The target was a DUF3168 domain-containing protein from Gammaproteobacteria.

Target sequence: MLIRPIIQRLEESPVFKTVRFSRDVPELDSFKPNELPAVYLLPAMVRGGNDDGDLTPQQEVTQVYSFCVITAAPTNNGNDEPLAEALDDLRARLFGFQLGPEYAPFSIGDGDLFDFNTRVNAWVESYITRRTYRK

Starting nanobody, numbered sequentially along the chain: QVQLVESGGGLVQAGGSLRLSCAASGFTFPPLFMAWYRQAPGKEREWVAAILPFIDKTKYADSVKGRFTISRDNAKNTVYLQMNSLKPEDTAVYYCYVLAARRYWGQGTQVTVSA

Folding the sequences together gives this model.
Amino acid sequence: MLIRPIIQRLEESPVFKTVRFSRDVPELDSFKPNELPAVYLLPAMVRGGNDDGDLTPQQEVTQVYSFCVITAAPTNNGNDEPLAEALDDLRARLFGFQLGPEYAPFSIGDGDLFDFNTRVNAWVESYITRRTYRK
Amino acid sequence: QVQLVESGGGLVQAGGSLRLSCAASGFTFPPLFMAWYRQAPGKEREWVAAILPFIDKTKYADSVKGRFTISRDNAKNTVYLQMNSLKPEDTAVYYCYVLAARRYWGQGTQVTVSA
């Protein structure tokens, strides 16, 4: 699982003020305004594929990288523009991004609102790649 | 194929309890996010409770805090909603929701709370 290239790519964002890898996303009340928008990379989920190397052993392994995006809630008129803007930036940076030569470009998975309060929204979203192993 | 099989709905008197179950199977990847939503007649579907299994984090809508508990059994890939101190306002179809790279919805199970 390659974490550093993802973190470096997201740290280039003019939108995200906090970029972290963590199994432990802080409680919503703990976020300060100057830390938002934030993005947390969660541990990858991995599934092996079928062996499709007839003459040389090879296997394709699908990897799902998941992100928790935390933004300020809208303060007026109920618009979700801070979340929409952060998600647009995340998607623009990760869609088509390759972790390395043996990795397929990321495709965008599904996402949804995980948590919220009057100050903060937390959205989770998945991105999918495949890595090919060869002997 | 992905399957979500909900059970445990029914008719119960106010103050009573029910336990909903959603057995999830056929996923290529373990669920990232599991939740319960509900929809009362003539109203929009609303979120009730959620769990992020990898970090054991749970959240509840304000209307159910202290009365409902979401939990899961990793071995069975099943999510539960323990519903205590039920009120007539809790009457709705309850839907299991799973996010695992893709979104999946259950068919729903009816909960009816009589006064």

Nothing was tested at the bench, so all structures and effects on binding are computed predictions.

Trial 1 introduced p.Arg102Lys/p.Arg103His into the binder's CDR3. Arg102 had only grazed target Asp110, while Arg103 lay against Asp110 and hydrogen-bonded to it and to the Gly111 backbone. The pair ranked worse than the starting design and was dropped. No reliable pose emerged. Histidine is shorter and mostly neutral, which may suit this acidic strand poorly, but neither substitution was tested alone.

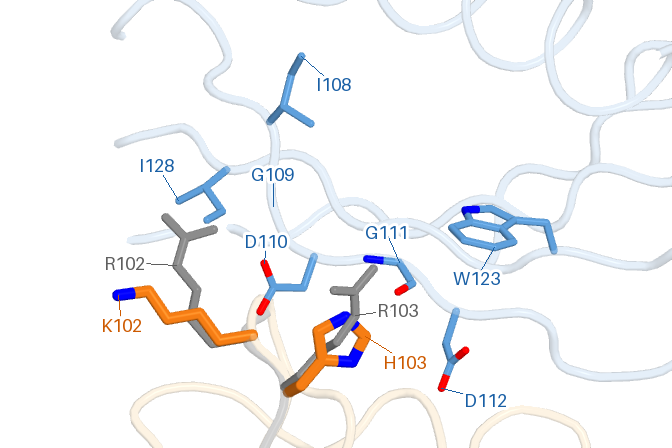
The p.Arg102Lys/p.Arg103His substitutions near target Asp110, Gly111 and Asp112, with old side chains gray, new ones orange and target residues blue. In every panel, a dashed line is a polar contact in that particular model; the discussion ignores those that don't recur across predictions.

Trial 2 combined p.Pro30Tyr/p.Tyr97Lys. Pro30 in CDR1 had rested on target Met45, and Tyr97 in CDR3 had hydrogen-bonded to target Asp112. Predicted affinity was essentially unchanged, and the starting design stayed. Lys97 and Arg103 both formed salt bridges with Asp112, but Tyr30 hardly reached Met45. Better charge pairing may have offset poorer packing, or neither change mattered much.

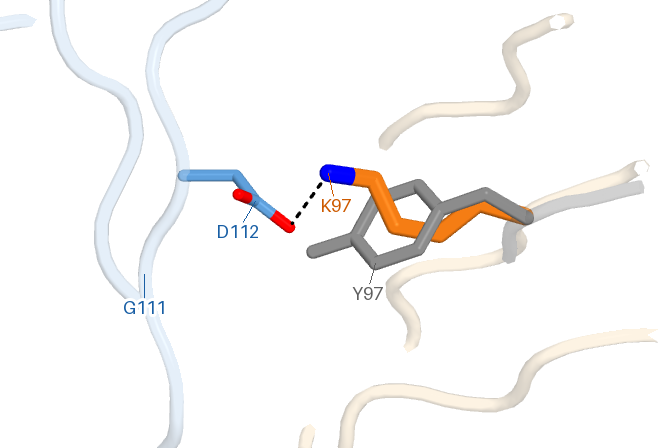
The p.Tyr97Lys substitution beside target Gly111 and Asp112.

In trial 3, p.Leu99Arg replaced a CDR3 leucine lying against target Asp110 and Gly111. It was predicted to diminish binding and was not kept. The binder could not be placed with confidence. Despite the nearby aspartates, this position may need a nonpolar surface to cover the glycine more than it needs a positive charge.

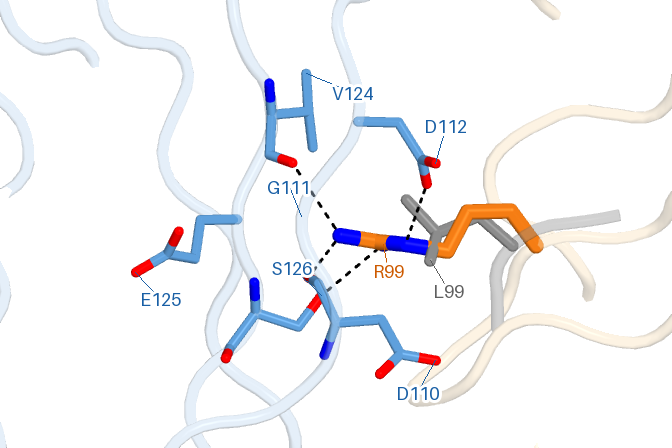
The p.Leu99Arg substitution near target Asp110, Gly111, Asp112 and Val124.

Trial 4 tested p.Lys59Gln in CDR2, where the lysine had formed salt bridges with target Glu27 and Asp115 and touched Phe114. The result was a predicted loss, so lysine stayed. There was no dependable pose to inspect, but neutral glutamine cannot form salt bridges, suggesting that the charge mattered here.

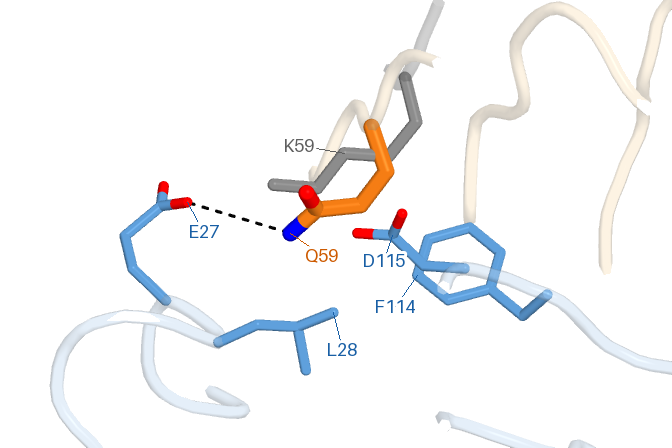
The p.Lys59Gln substitution near target Glu27, Phe114 and Asp115.

Trial 5 made p.Leu99Phe, again replacing the leucine over target Asp110 and Gly111. Predicted affinity rose sharply, and this became the best design so far. Phe99 kept both contacts and extended to target Asp112 and Val124. Because glycine has no side chain, it probably left room for a flat ring to lie against the strand. Other contacts shifted too: binder Phe54 gained target Phe114, while binder Ala50 lost it.

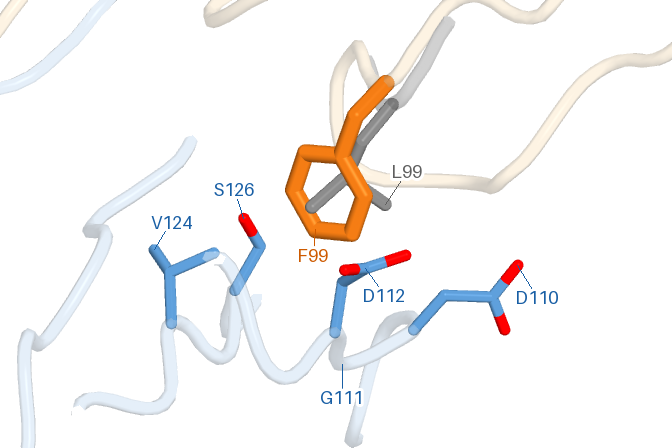
The p.Leu99Phe substitution beside target Asp110, Gly111, Asp112 and Val124.

Trial 6 added p.Ile55Asp/p.Ala101Ser to that design. Ile55 in CDR2 had contacted target Val25 and Phe114; Ala101 in CDR3 had touched target Val64 and shared a backbone hydrogen bond with Asp110. The pair was predicted to destabilize the complex severely and was discarded. Ser101 preserved alanine's contacts, whereas Asp55 gave up the nonpolar packing and sat near the like-charged target Asp24. Binder Lys57 also lost its salt bridge to target Asp115. The aspartate seemed the likelier cause, though it was not isolated.

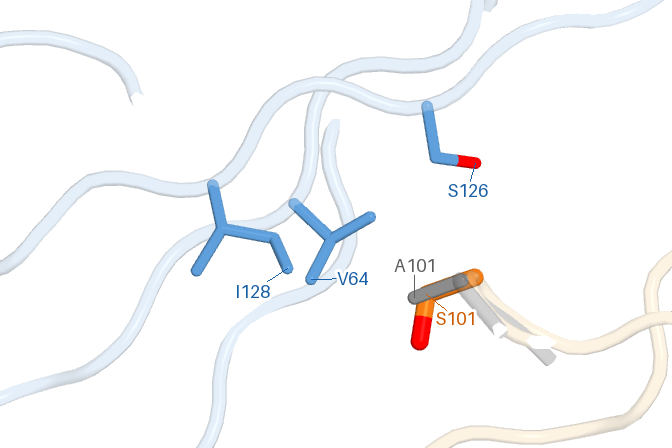
The p.Ala101Ser substitution near target Val64, Ser126 and Ile128.

In trial 7, p.Phe29Trp enlarged a CDR1 ring nestled against target Met45, Val46, Arg47, Thr62 and Val64. The variant ranked worse and was set aside. Trp29 touched the same residues, and elsewhere some contacts appeared while binder Phe99 lost target Asp112. These changes offered no clear explanation, although the larger ring may have shifted the binder.

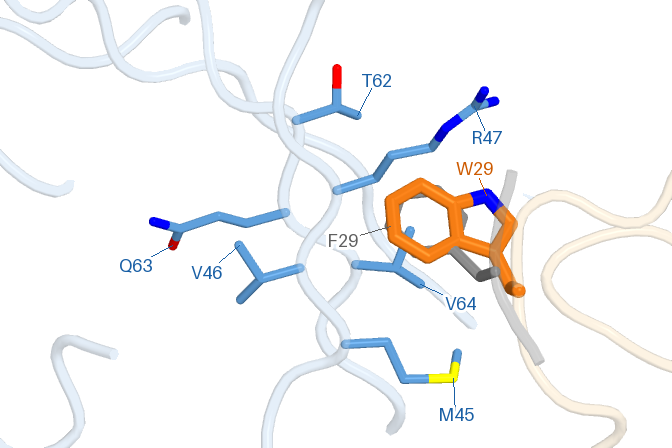
The p.Phe29Trp substitution among target Met45, Val46, Arg47, Thr62 and Val64.

Trial 8 made p.Phe54Leu in CDR2, replacing a ring that packed against target Leu42, Cys68 and Phe114. Predicted affinity fell steeply, and Phe54 was retained. Leucine only brushed target Arg23, Asp24 and Leu42, and the salt bridge from binder Lys57 to target Asp115 disappeared. Being hydrophobic was apparently insufficient without the size and shape to span this patch.

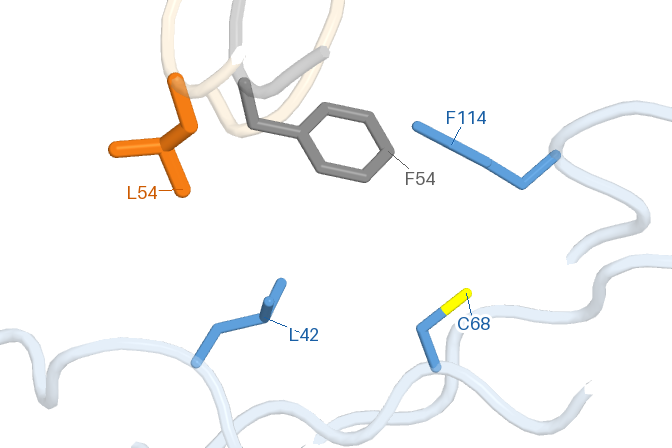
The p.Phe54Leu substitution near target Leu42, Cys68 and Phe114.

Trial 9 tested p.Arg103Lys. In the best design so far, Arg103 lay against target Asp110, forming a salt bridge and using its own backbone for a hydrogen bond. The substitution was predicted to boost binding and was carried forward alongside Phe99. Lys103 lost the salt bridge but kept the other Asp110 contacts, reached target Asp112 and hydrogen-bonded to the Gly111 backbone. Its slimmer tip may have fitted the strand better while keeping a positive charge near both aspartates.

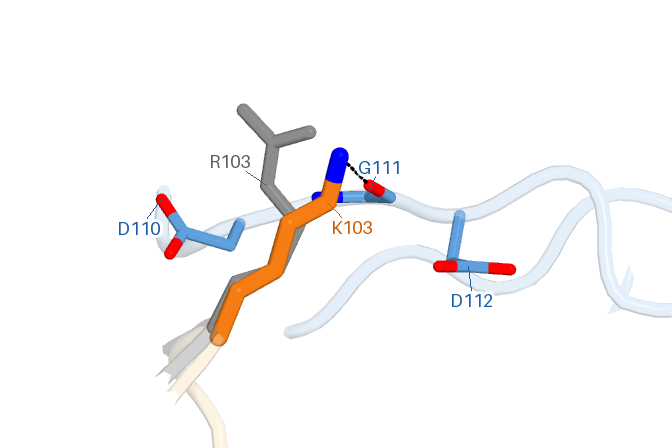
The p.Arg103Lys substitution beside target Asp110, Gly111 and Asp112.

Trial 10 applied p.Phe54Met to the updated design, exchanging the ring that touched target Leu42, Cys68 and Phe114. A large predicted loss followed, and the substitution was rejected. Met54 made no persistent contact with the target, and neighboring Ile55 came away from Phe114. Like leucine, flexible methionine seemed unable to replace a broad, rigid aromatic face.

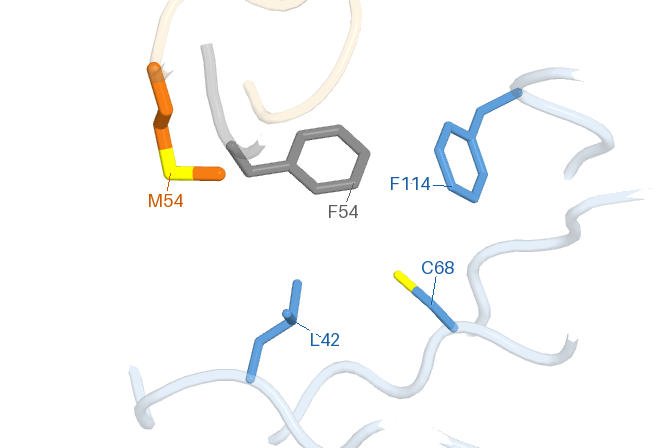
The p.Phe54Met substitution near target Leu42, Cys68 and Phe114.

Trial 11 paired p.Phe29Arg/p.Arg102Ser. Phe29 had contacted target Met45, Arg47, Thr62 and Val64, and Arg102 had leaned on target Asp110. This design ranked far worse and went no further. Its pose was too uncertain to interpret. Arg29 would bring positive charge into a largely nonpolar patch beside Arg47, and Ser102 would remove it from beside Asp110, so either could have contributed.

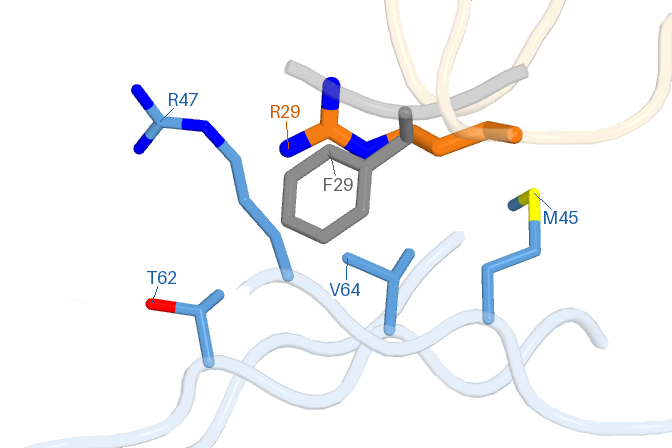
The p.Phe29Arg substitution near target Met45, Arg47, Thr62 and Val64.

Trial 12 made p.Phe29Trp with Lys103 now present, replacing the phenylalanine against target Met45, Arg47, Thr62 and Val64. It was predicted to diminish binding greatly and was dropped. Trp29 kept those contacts and added target Val46, while binder Leu32 lost target Leu42 and Val124. With trial 7, this suggested that extra bulk here disturbed packing elsewhere.

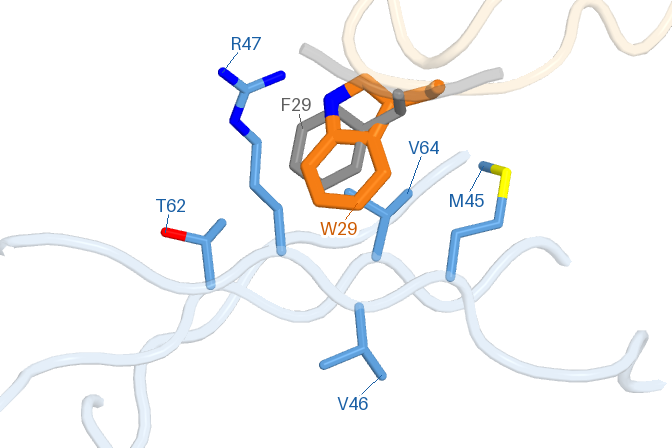
The p.Phe29Trp substitution beside target Met45, Val46, Arg47, Thr62 and Val64.

In trial 13, p.Phe33Trp altered a CDR1 residue touching target Asp112 and Phe114. Predicted affinity fell, so Phe33 stayed. Trp33 also reached target Val124, but CDR2 loosened: Phe54 lost target Cys68, Ile55 lost Val25, and Lys57 lost its salt bridge to Asp115. The bigger ring may have pushed that loop away.

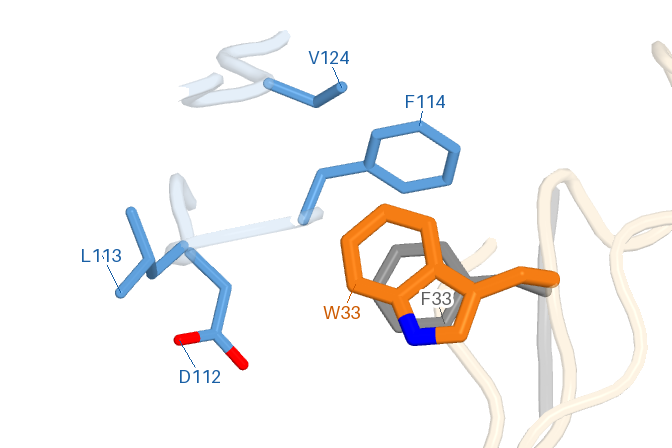
The p.Phe33Trp substitution near target Asp112, Leu113, Phe114 and Val124.

Trial 14 combined p.Phe33Leu/p.Phe54Met, replacing both rings that touched target Phe114. Phe33 had also contacted target Asp112, and Phe54 had contacted Leu42 and Cys68. The pair was predicted to destabilize the complex strongly and was not kept. Leu33 merely skimmed target Leu113, Met54 scarcely met Arg23 and Asp24, and binder Ile55 lost Val25 and Phe114. The nonpolar cluster appeared to have come apart. Since Met54 alone had caused a large predicted loss, the share due to Leu33 was unclear.

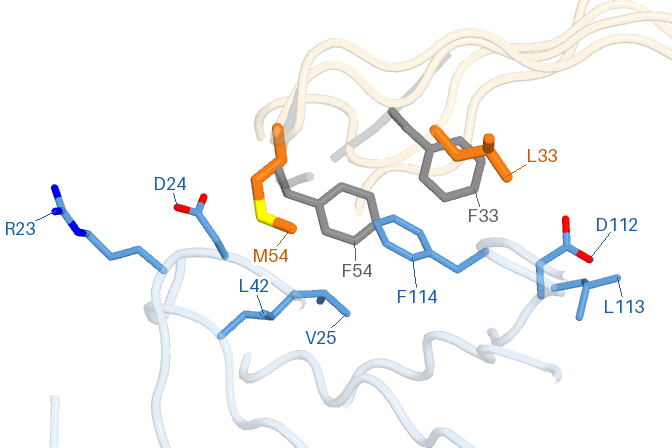
The p.Phe33Leu/p.Phe54Met substitutions near target Arg23, Asp24, Leu42, Leu113 and Phe114.

Trial 15 introduced p.Thr28Asp/p.Ala101Val. Thr28 in CDR1 had rested on target Arg47, while Ala101 had touched target Val64 and bonded backbone to backbone with Asp110. The pair gave a predicted gain and became the best design so far. Asp28 added a salt bridge and a backbone hydrogen bond to Arg47. Val101 kept alanine's contacts and extended to target Ser126 and Ile128, although binder Leu32 and Phe33 lost some packing. Charge pairing and fuller coverage of the sheet were both plausible reasons, and their contributions could not be separated.

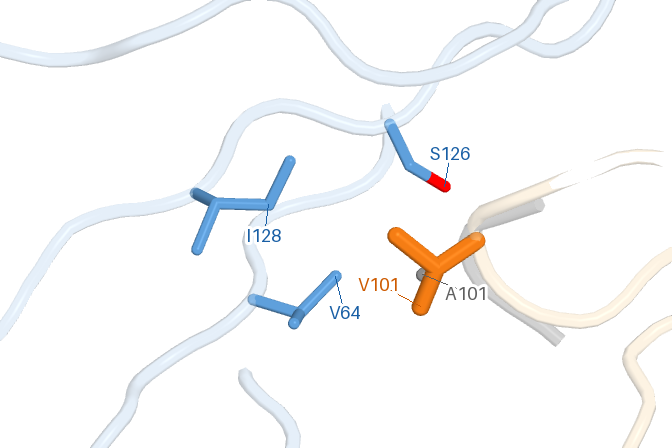
The p.Ala101Val substitution beside target Val64, Ser126 and Ile128.

The best design overall carried p.Thr28Asp/p.Leu99Phe/p.Ala101Val/p.Arg103Lys. It ranked far better than the start, with a confidently predicted interface.

Final sequence: QVQLVESGGGLVQAGGSLRLSCAASGFDFPPLFMAWYRQAPGKEREWVAAILPFIDKTKYADSVKGRFTISRDNAKNTVYLQMNSLKPEDTAVYYCYVFAVRKYWGQGTQVTVSA

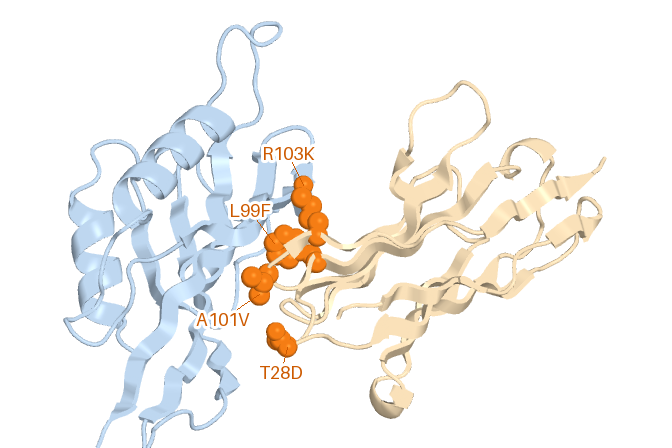
The final complex, with the target pale blue, the binder pale orange and side chains that differ from the start shown as orange spheres.

The predictions favored well-fitted phenylalanines: binder Phe99 over target Gly111 and Val124, Phe54 against Leu42, Cys68 and Phe114, and Phe29 against Met45 and Val64. Binder Phe33 and Ile55 completed the packing around target Phe114. They also favored positive side chains facing the target's acids, with Lys59 at Asp115 and Lys103 near Asp110 and Asp112. Binder Asp28 opposite target Arg47, and Val101 against Val64 and Ile128, were supported as a pair. The substitutions to avoid, by these predictions, were tryptophan at binder positions 29 and 33, leucine or methionine at 54, arginine at 99 and glutamine at 59. Aspartate at 55 and arginine at 29 also looked unfavorable, though each was tried only alongside another substitution.